On the translation initiation factor eIF-1, this nanobody covers two helical stretches and an acidic loop, a surface where hydrophobic side chains sit among charged ones. Every structure and outcome described here is computed, and none has been measured.

Target sequence: MSIENLKSFDPFADTGDDETATSNYIHIRIQQRNGRKTLTTVQGVPEEYDLKRILKVLKKDFACNGNIVKDPEMGEIIQLQGDQRAKVCEFMISQLGLQKKNIKIHGF

Starting nanobody: QVQLQESGGGLVQPGGSLRLSCAASGFTFSNHPMNWVRQAPEKGLEWVSAILAGTGSTYYKDSVKGRFTVSRDNAKNTLYLQMNSLKPEDAAQYYCAKDGFFLKKPYGYRGQGTQVTVSS

Predicted structure:
Amino acid sequence: MSIENLKSFDPFADTGDDETATSNYIHIRIQQRNGRKTLTTVQGVPEEYDLKRILKVLKKDFACNGNIVKDPEMGEIIQLQGDQRAKVCEFMISQLGLQKKNIKIHGF
Amino acid sequence: QVQLQESGGGLVQPGGSLRLSCAASGFTFSNHPMNWVRQAPEKGLEWVSAILAGTGSTYYKDSVKGRFTVSRDNAKNTLYLQMNSLKPEDAAQYYCAKDGFFLKKPYGYRGQGTQVTVSS
């Protein structure tokens, strides 16, 4: 009889995004487009929010270009020119009242 | 409980000015974006202006830009709207609204309003 079948799980196994993939987090990511431009994407903003109004404010306050892209599986995604990850996170907490624990910033 | 009390409305001639005030209580005023919205007879609720928390950035409906100025006094928990060069189309019940600027279903937290009438 093997005792390893009774092994308890690590109670601190709240690590990595893959273990919480079913969570409704807001994901802030960075990506490099062809031609070396940096793009910030924001995915998973709760459905009650008006993303067009949010985008208008972000473009003005961050002095950057931006767009909203519809993805059949991921829904509406905000795209901003440049690395705006820290600014977006701060905006969501201070202006939208969202909690930092529900926001994941990817790519450092 | 969130409480919002608008005041400062009245009758004014075209080209005149009014200053609206909104006294707020029941929440940490300085932490919340605030809005002015209005409703004219036979029309739906119309967003007029917003002022953000923190930065204090201001936003206006195009038709009032340059004529209206929104401001806030966080020490007095008071939101203001200075309305200059008033036009007949500005006549409406004006409401102060807590949050909602970024929501699809806006302005659930608003006061009873104050009436602005513009007539010769």
């Amino acid at each position: 009889m093997s005792i390893e079948n009774l092994k308890s799980f690590d109670p601190f196994a709240d690590t990595g995004d893959d273990e919480t993939a079913t969570s409704n987090y807001i994901h802030i990511r960075i990506q490099q487009r062809n031609g070396r431009k940096t793009l910030t994407t924001v995915q998973g903003v709760p459905e009650e929010y008006d993303l067009k109004r949010i985008l208008k404010v972000l473009k003005k306050d961050f002095a950057c270009n931006g767009n909203i892209v519809k993805d059949p599986e991921m829904g509406e995604i905000i795209q901003l020119q440049g690395d705006q990850r820290a600014k977006v996170c701060e905006f969501m907490i201070s202006q939208l009242g969202l909690q930092k624990k529900n926001i994941k910033i990817h790519g450092f | 409980q969130v409480q919002l009390q608008e005041s400062g409305g009245g009758l004014v001639q075209p080209g005149g000015s009014l200053r609206l005030s909104c006294a707020a209580s029941g929440f940490t005023f300085s932490n919340h974006p605030m809005n002015w919205v209005r409703q004219a007879p036979e029309k739906g609720l119309e967003w007029v202006s917003a002022i953000l928390a923190g930065t204090g950035s201001t936003y206006y409906k195009d038709s009032v830009k340059g004529r209206f100025t929104v401001s806030r006094d966080n020490a007095k928990n008071t939101l203001y709207l200075q309305m200059n060069s008033l036009k007949p189309e500005d006549a409406a019940q004006y409401y102060c609204a807590k949050d909602g600027f970024f929501l699809k279903k806006p302005y659930g937290y608003r006061g009873q309003g104050t009436q602005v009438t513009v007539s010769s």

Numbering runs sequentially along each chain, without an antibody scheme. Each candidate is built from, and compared with, the best design so far, called the parent.

The binder's K104, in CDR3, lies against target E48, Y49 and D50 and hydrogen-bonds to the backbones of E47 and E48. In what direction, if any, would K104P move predicted binding? Downward. Proline only grazes the loop, and both bonds disappear, probably because it has neither a backbone NH nor a side-chain donor.

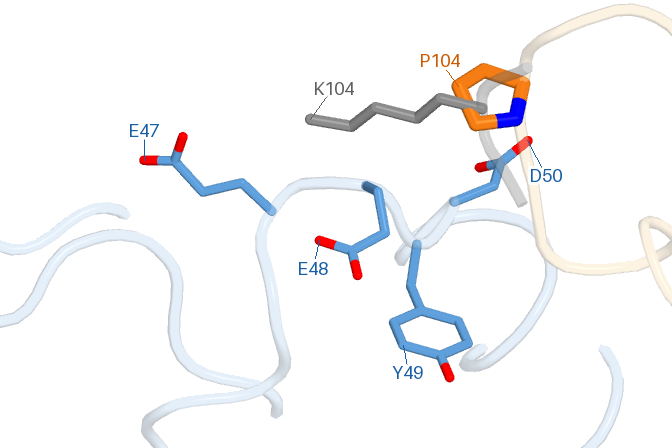
K104P beside target E47, E48, Y49 and D50, with the old side chain gray, the new one orange and the target's residues blue. Here and below, any dashes link polar atoms that lie close in one sampled model; some don't hold up in repeat predictions, and the text doesn't count them.

In CDR2, L52 rests on target Q95. In CDR3, F102 nestles among target R53, I54, V57, F91 and L96 and bonds backbone to backbone with D50. Do L52Y and F102M help or hurt? They hurt, in the prediction. Methionine keeps those contacts and tyrosine adds target G97, but the binder shifts. A flexible chain may fill this hydrophobic pocket less well than a ring.

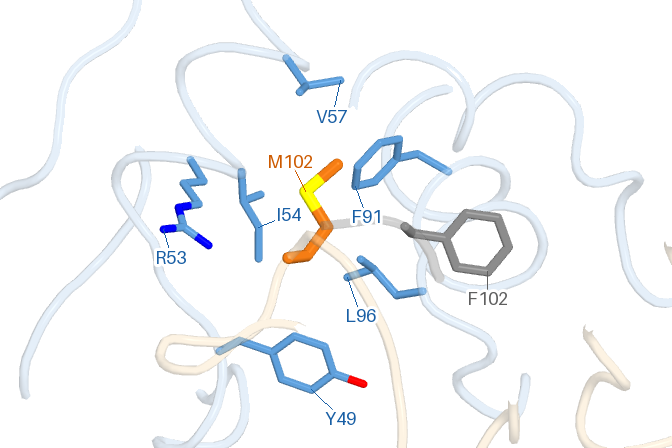
F102M among target Y49, R53, I54, V57, F91 and L96, with the old binder laid onto the new pose.

S57 in CDR2 brushes target D61, while K104 holds the acidic loop. What do S57H and K104M do to the modelled strength of the complex? Nothing notable, so the parent stays. Histidine gains a hydrogen bond to D61, and methionine loses the one to target E47 but keeps the backbone bond to E48. Either lysine's charge is dispensable or the gain and loss cancel.

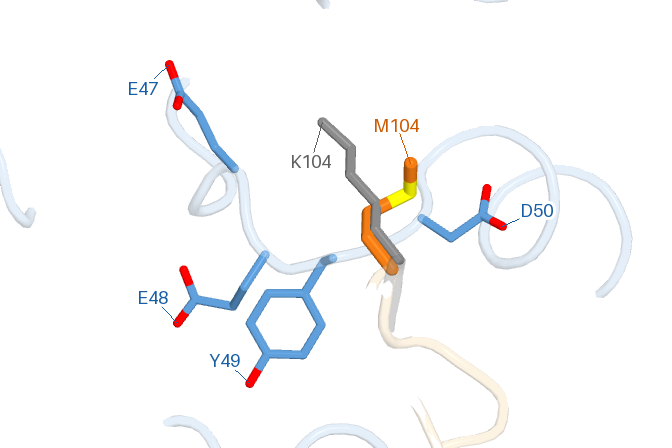
K104M beside target E47, E48, Y49 and D50.

In CDR2, A53's backbone bonds to target Q95, and Y59 lies across target V57 and K60 while bonding to D61. What happens to predicted affinity with A53Y and Y59Q? It falls. The new tyrosine reaches target I93 and S94, but the Q95 bond goes and glutamine makes no lasting contact. Either loss could be responsible.

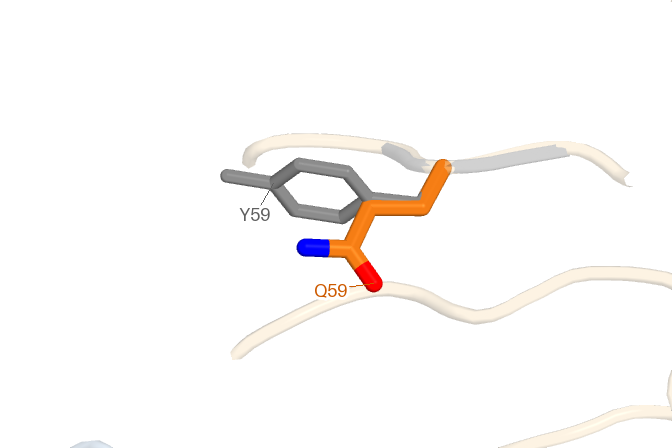
Y59Q, with the old binder laid onto the new pose and no target residue near enough to draw.

In CDR1, N31 has no stable contact and P33 skims target Q95. Which way, if any, do N31S and P33T move computed binding? Upward, and this candidate becomes the parent. Serine stays clear of the target and threonine still only skims Q95, so their contacts do not explain the gain.

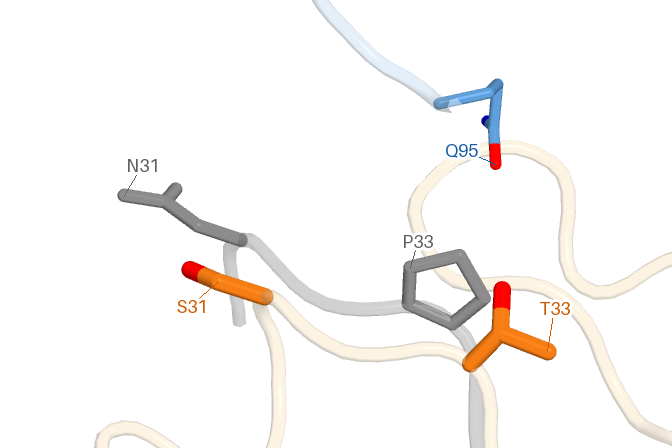
P33T and N31S, shown with target Q95.

F101 in CDR3 leans on target R53 and bonds to it through the backbone, while the binder's A53 bonds to target Q95. Are A53N and F101W predicted to help or hurt? They hurt badly. Tryptophan keeps the R53 contacts and touches target V57, but asparagine loses the Q95 bond. That loss may matter, as may the larger ring's bulk.

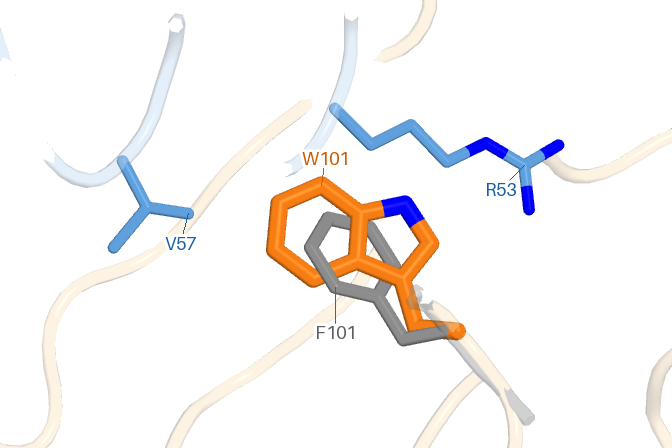
F101W beside target R53 and V57.

The binder's T33 lightly touches target Q95, and Y107 in CDR3 hydrogen-bonds to target R53. What do T33F and Y107E do to the modelled complex? They weaken it greatly. Phenylalanine settles against Q95, but glutamate finds no steady partner despite R53's opposite charge. The binder shifts and its framework W47 also leaves R53, suggesting that the aromatic contacts with this arginine matter.

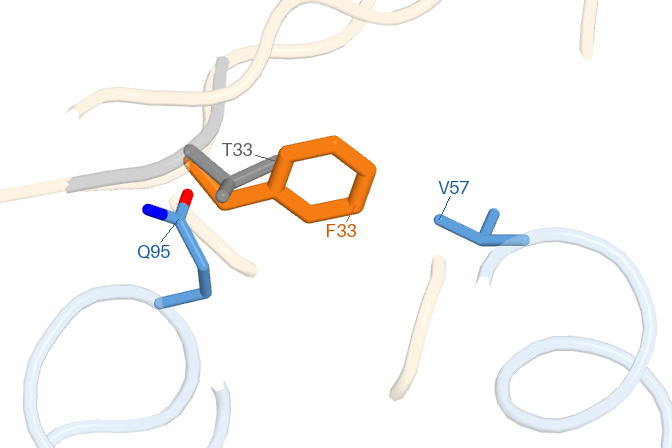
T33F near target V57 and Q95, with the old binder laid onto the new pose.

T55 in CDR2 makes no lasting contact, and L103 in CDR3 rests on target E48 and Y49. What happens to expected affinity with T55S and L103F? It holds steady, and the parent is kept. Serine remains free and phenylalanine meets the same two residues, so position 103 seems to tolerate another hydrophobic shape.

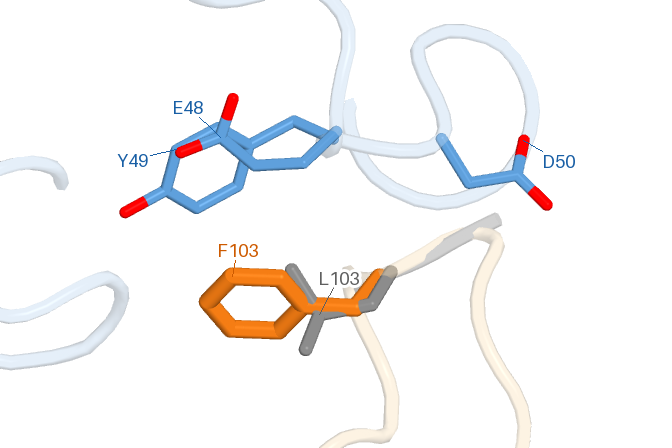
L103F beside target E48, Y49 and D50.

The parent's Y59 covers target K56, V57 and K60, and its F102 fills the hydrophobic pocket. Where do Y59K and F102I take predicted binding? Sharply downward. No reliable binding arrangement emerges, so there are no new contacts to read. Plausibly, the target's lysines repel the added one and branched isoleucine fits the pocket poorly.

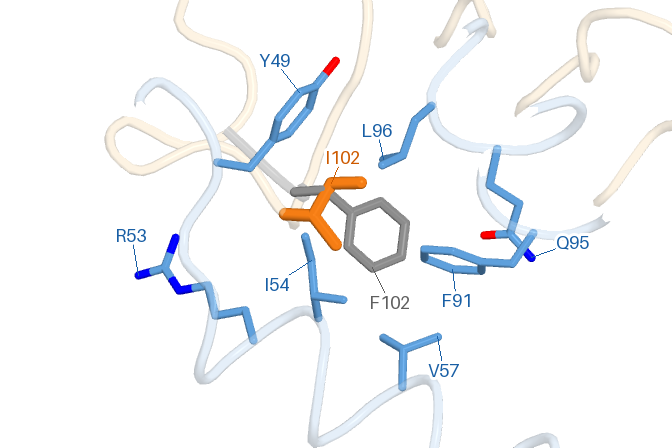
F102I with target Y49, R53, I54, V57, F91, Q95 and L96.

The binder's F101 sits on target R53, and its K104 runs along target E47 to D50. Do F101D and K104I help or hurt? They hurt predicted binding severely, leaving the nanobody's placement uncertain. Aspartate might seem a natural partner for arginine, but it gives up a broad packing surface, while isoleucine may disturb the backbone pairing.

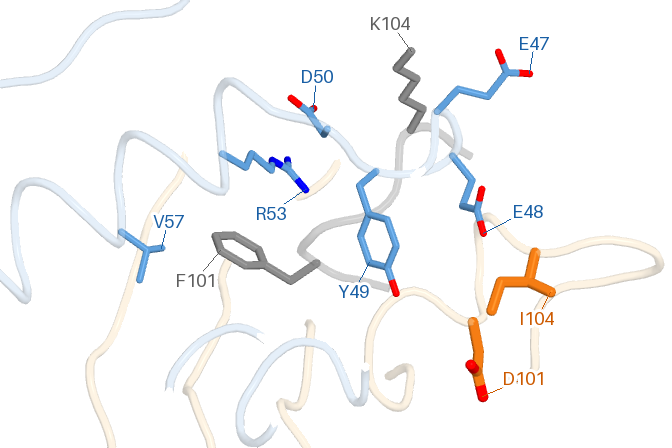
K104I and F101D laid onto the earlier design's pose, with target E47 to D50, R53 and V57.

With F102 in the target's pocket and L103 on target E48 and Y49, what do F102W and L103H do to the computed strength of the complex? They weaken it. Both keep their neighbors and add contacts, but the binder moves toward target G97, pulling its W47 off R53 and its Y59 off V57 and K60. Accommodating the larger ring may cost packing elsewhere.

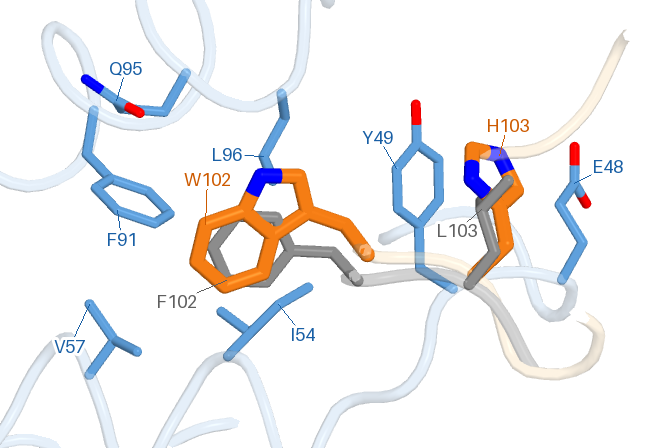
F102W and L103H among target E48, Y49, I54, V57, F91, Q95 and L96.

The binder's L52 now grazes target V57 and Q95, while Y59 spans target K56, V57 and K60. What happens to predicted affinity with L52E and Y59V? It falls steeply. Glutamate bonds to Q95 in a shifted complex, but valine loses hold of the target and the binder's W47 leaves R53. Valine is probably too short to replace the ring.

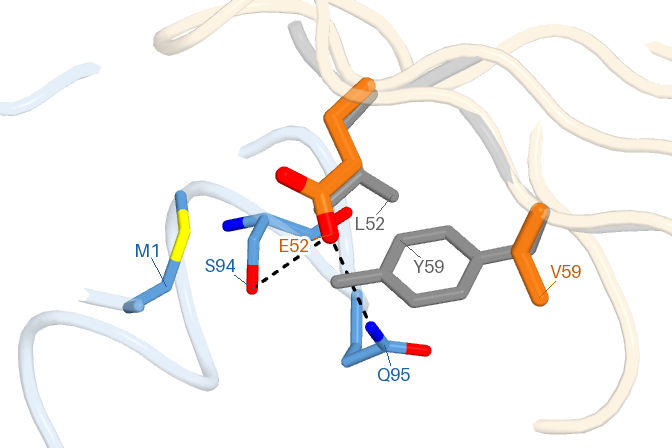
Y59V and L52E with target M1, S94 and Q95, the old binder laid onto the new pose.

T58 in CDR2 brushes target K60, beside the helix patch under Y59. In what direction do T58K and Y59K move modelled binding? Far downward. Neither lysine holds a contact, and the binder repositions, bringing CDR1 to target G97 and Q99. Repulsion from target K56 and K60 is a likely contributor.

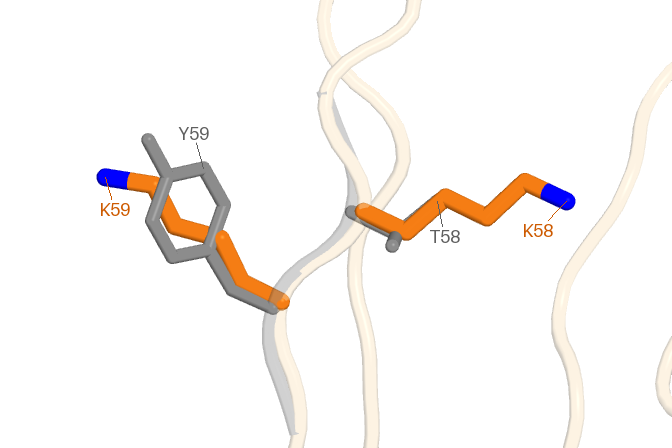
Y59K and T58K, with the old binder laid onto the new pose and no target residue near enough to draw.

L52 sits just within reach of target V57 and Q95, and L103 lies on target E48 and Y49. Do L52Q and L103N help or hurt? They hurt a great deal, as computed. Glutamine only skims target I93 and S94, while asparagine keeps Y49 and gains a backbone bond to R53. The binder shifts and loses packing at W47 and Y59, hinting that one or both leucines help seat it.

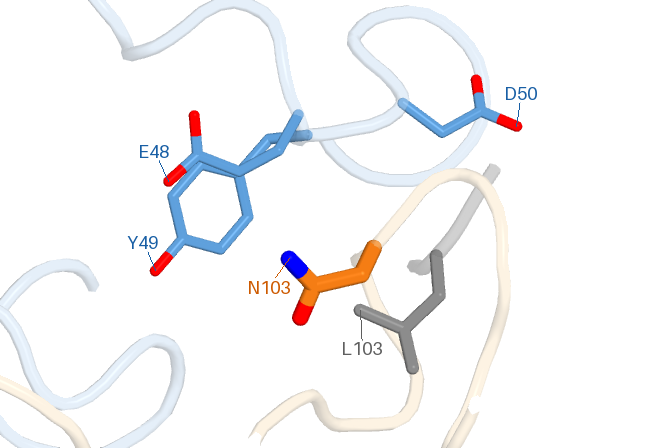
L103N beside target E48, Y49 and D50.

G54 in CDR2 has no steady partner, while L103 contacts target E48 and Y49. What do G54Y and L103V do to the predicted complex? They strengthen it, and both changes carry forward. Tyrosine reaches target S94 and valine keeps Y49. The binder's L52 also settles on target Q95 and its S57 bonds to D61, though F102 loses R53. A closer CDR2 fit may explain the gain.

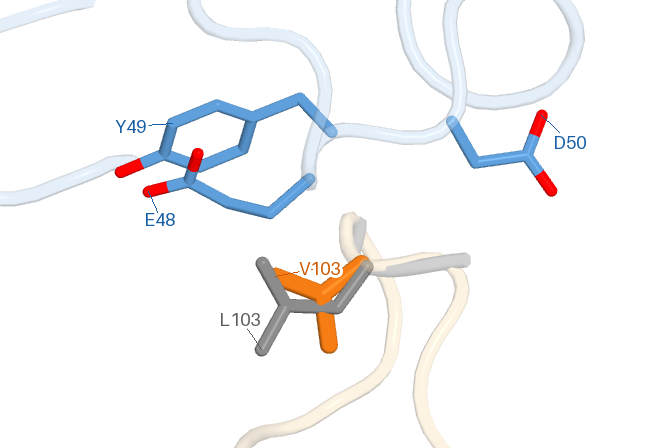
L103V beside target E48, Y49 and D50.

P106 in CDR3 makes no stable contact with the target. What happens to predicted affinity with P106G? It rises, and the change is kept. Glycine has no steady contact either, so the interface offers no direct explanation. A freer backbone may let the loop settle more comfortably.

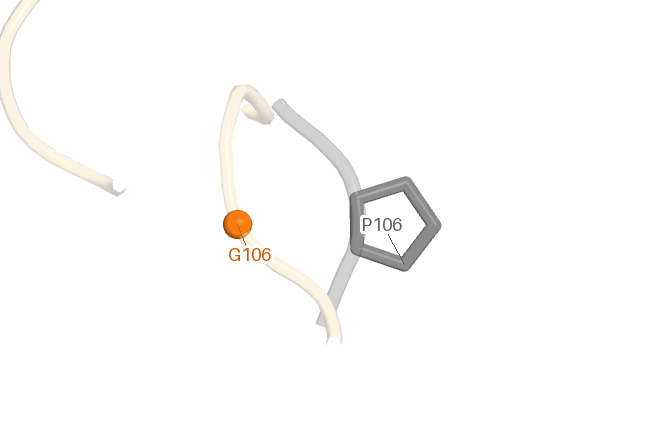
P106G, with no target residue near enough to draw.

That candidate is the best overall. It carries N31S, P33T, G54Y, L103V and P106G, has a confidently modelled interface, and is predicted to bind far better than the starting nanobody.

Final sequence: QVQLQESGGGLVQPGGSLRLSCAASGFTFSSHTMNWVRQAPEKGLEWVSAILAYTGSTYYKDSVKGRFTVSRDNAKNTLYLQMNSLKPEDAAQYYCAKDGFFVKKGYGYRGQGTQVTVSS

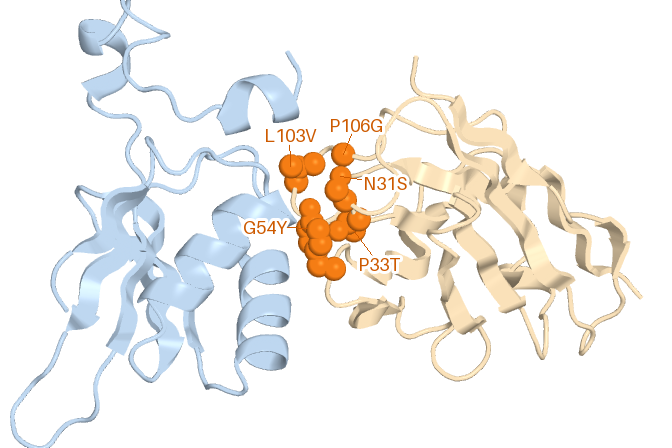
The whole final complex, with the target pale blue, the binder pale orange and side chains that differ from the start as orange spheres.

What does eIF-1 want from a binder? Most changes come in pairs, so individual preferences remain inferences. In CDR3, the predictions favor phenylalanine at 102 in the pocket of target I54, V57, F91 and L96, phenylalanine at 101 against target R53, and a hydrophobic residue at 103 on target Y49. They also favor backbone bonds from 102 and 104 to the acidic loop, with the binder's W47 and Y107 meeting R53.

In CDR2, they favor tyrosine at 59 across target V57 and K60, alongside leucine at 52 and a small alanine at 53. The predicted gains come mostly from the edges: small polar residues at 31 and 33, tyrosine at 54 together with valine at 103, and glycine at 106. The predictions argue against proline at 104, polar residues at 103, lysines facing target K56 and K60, and replacing the central aromatics, even when a substitute makes new contacts.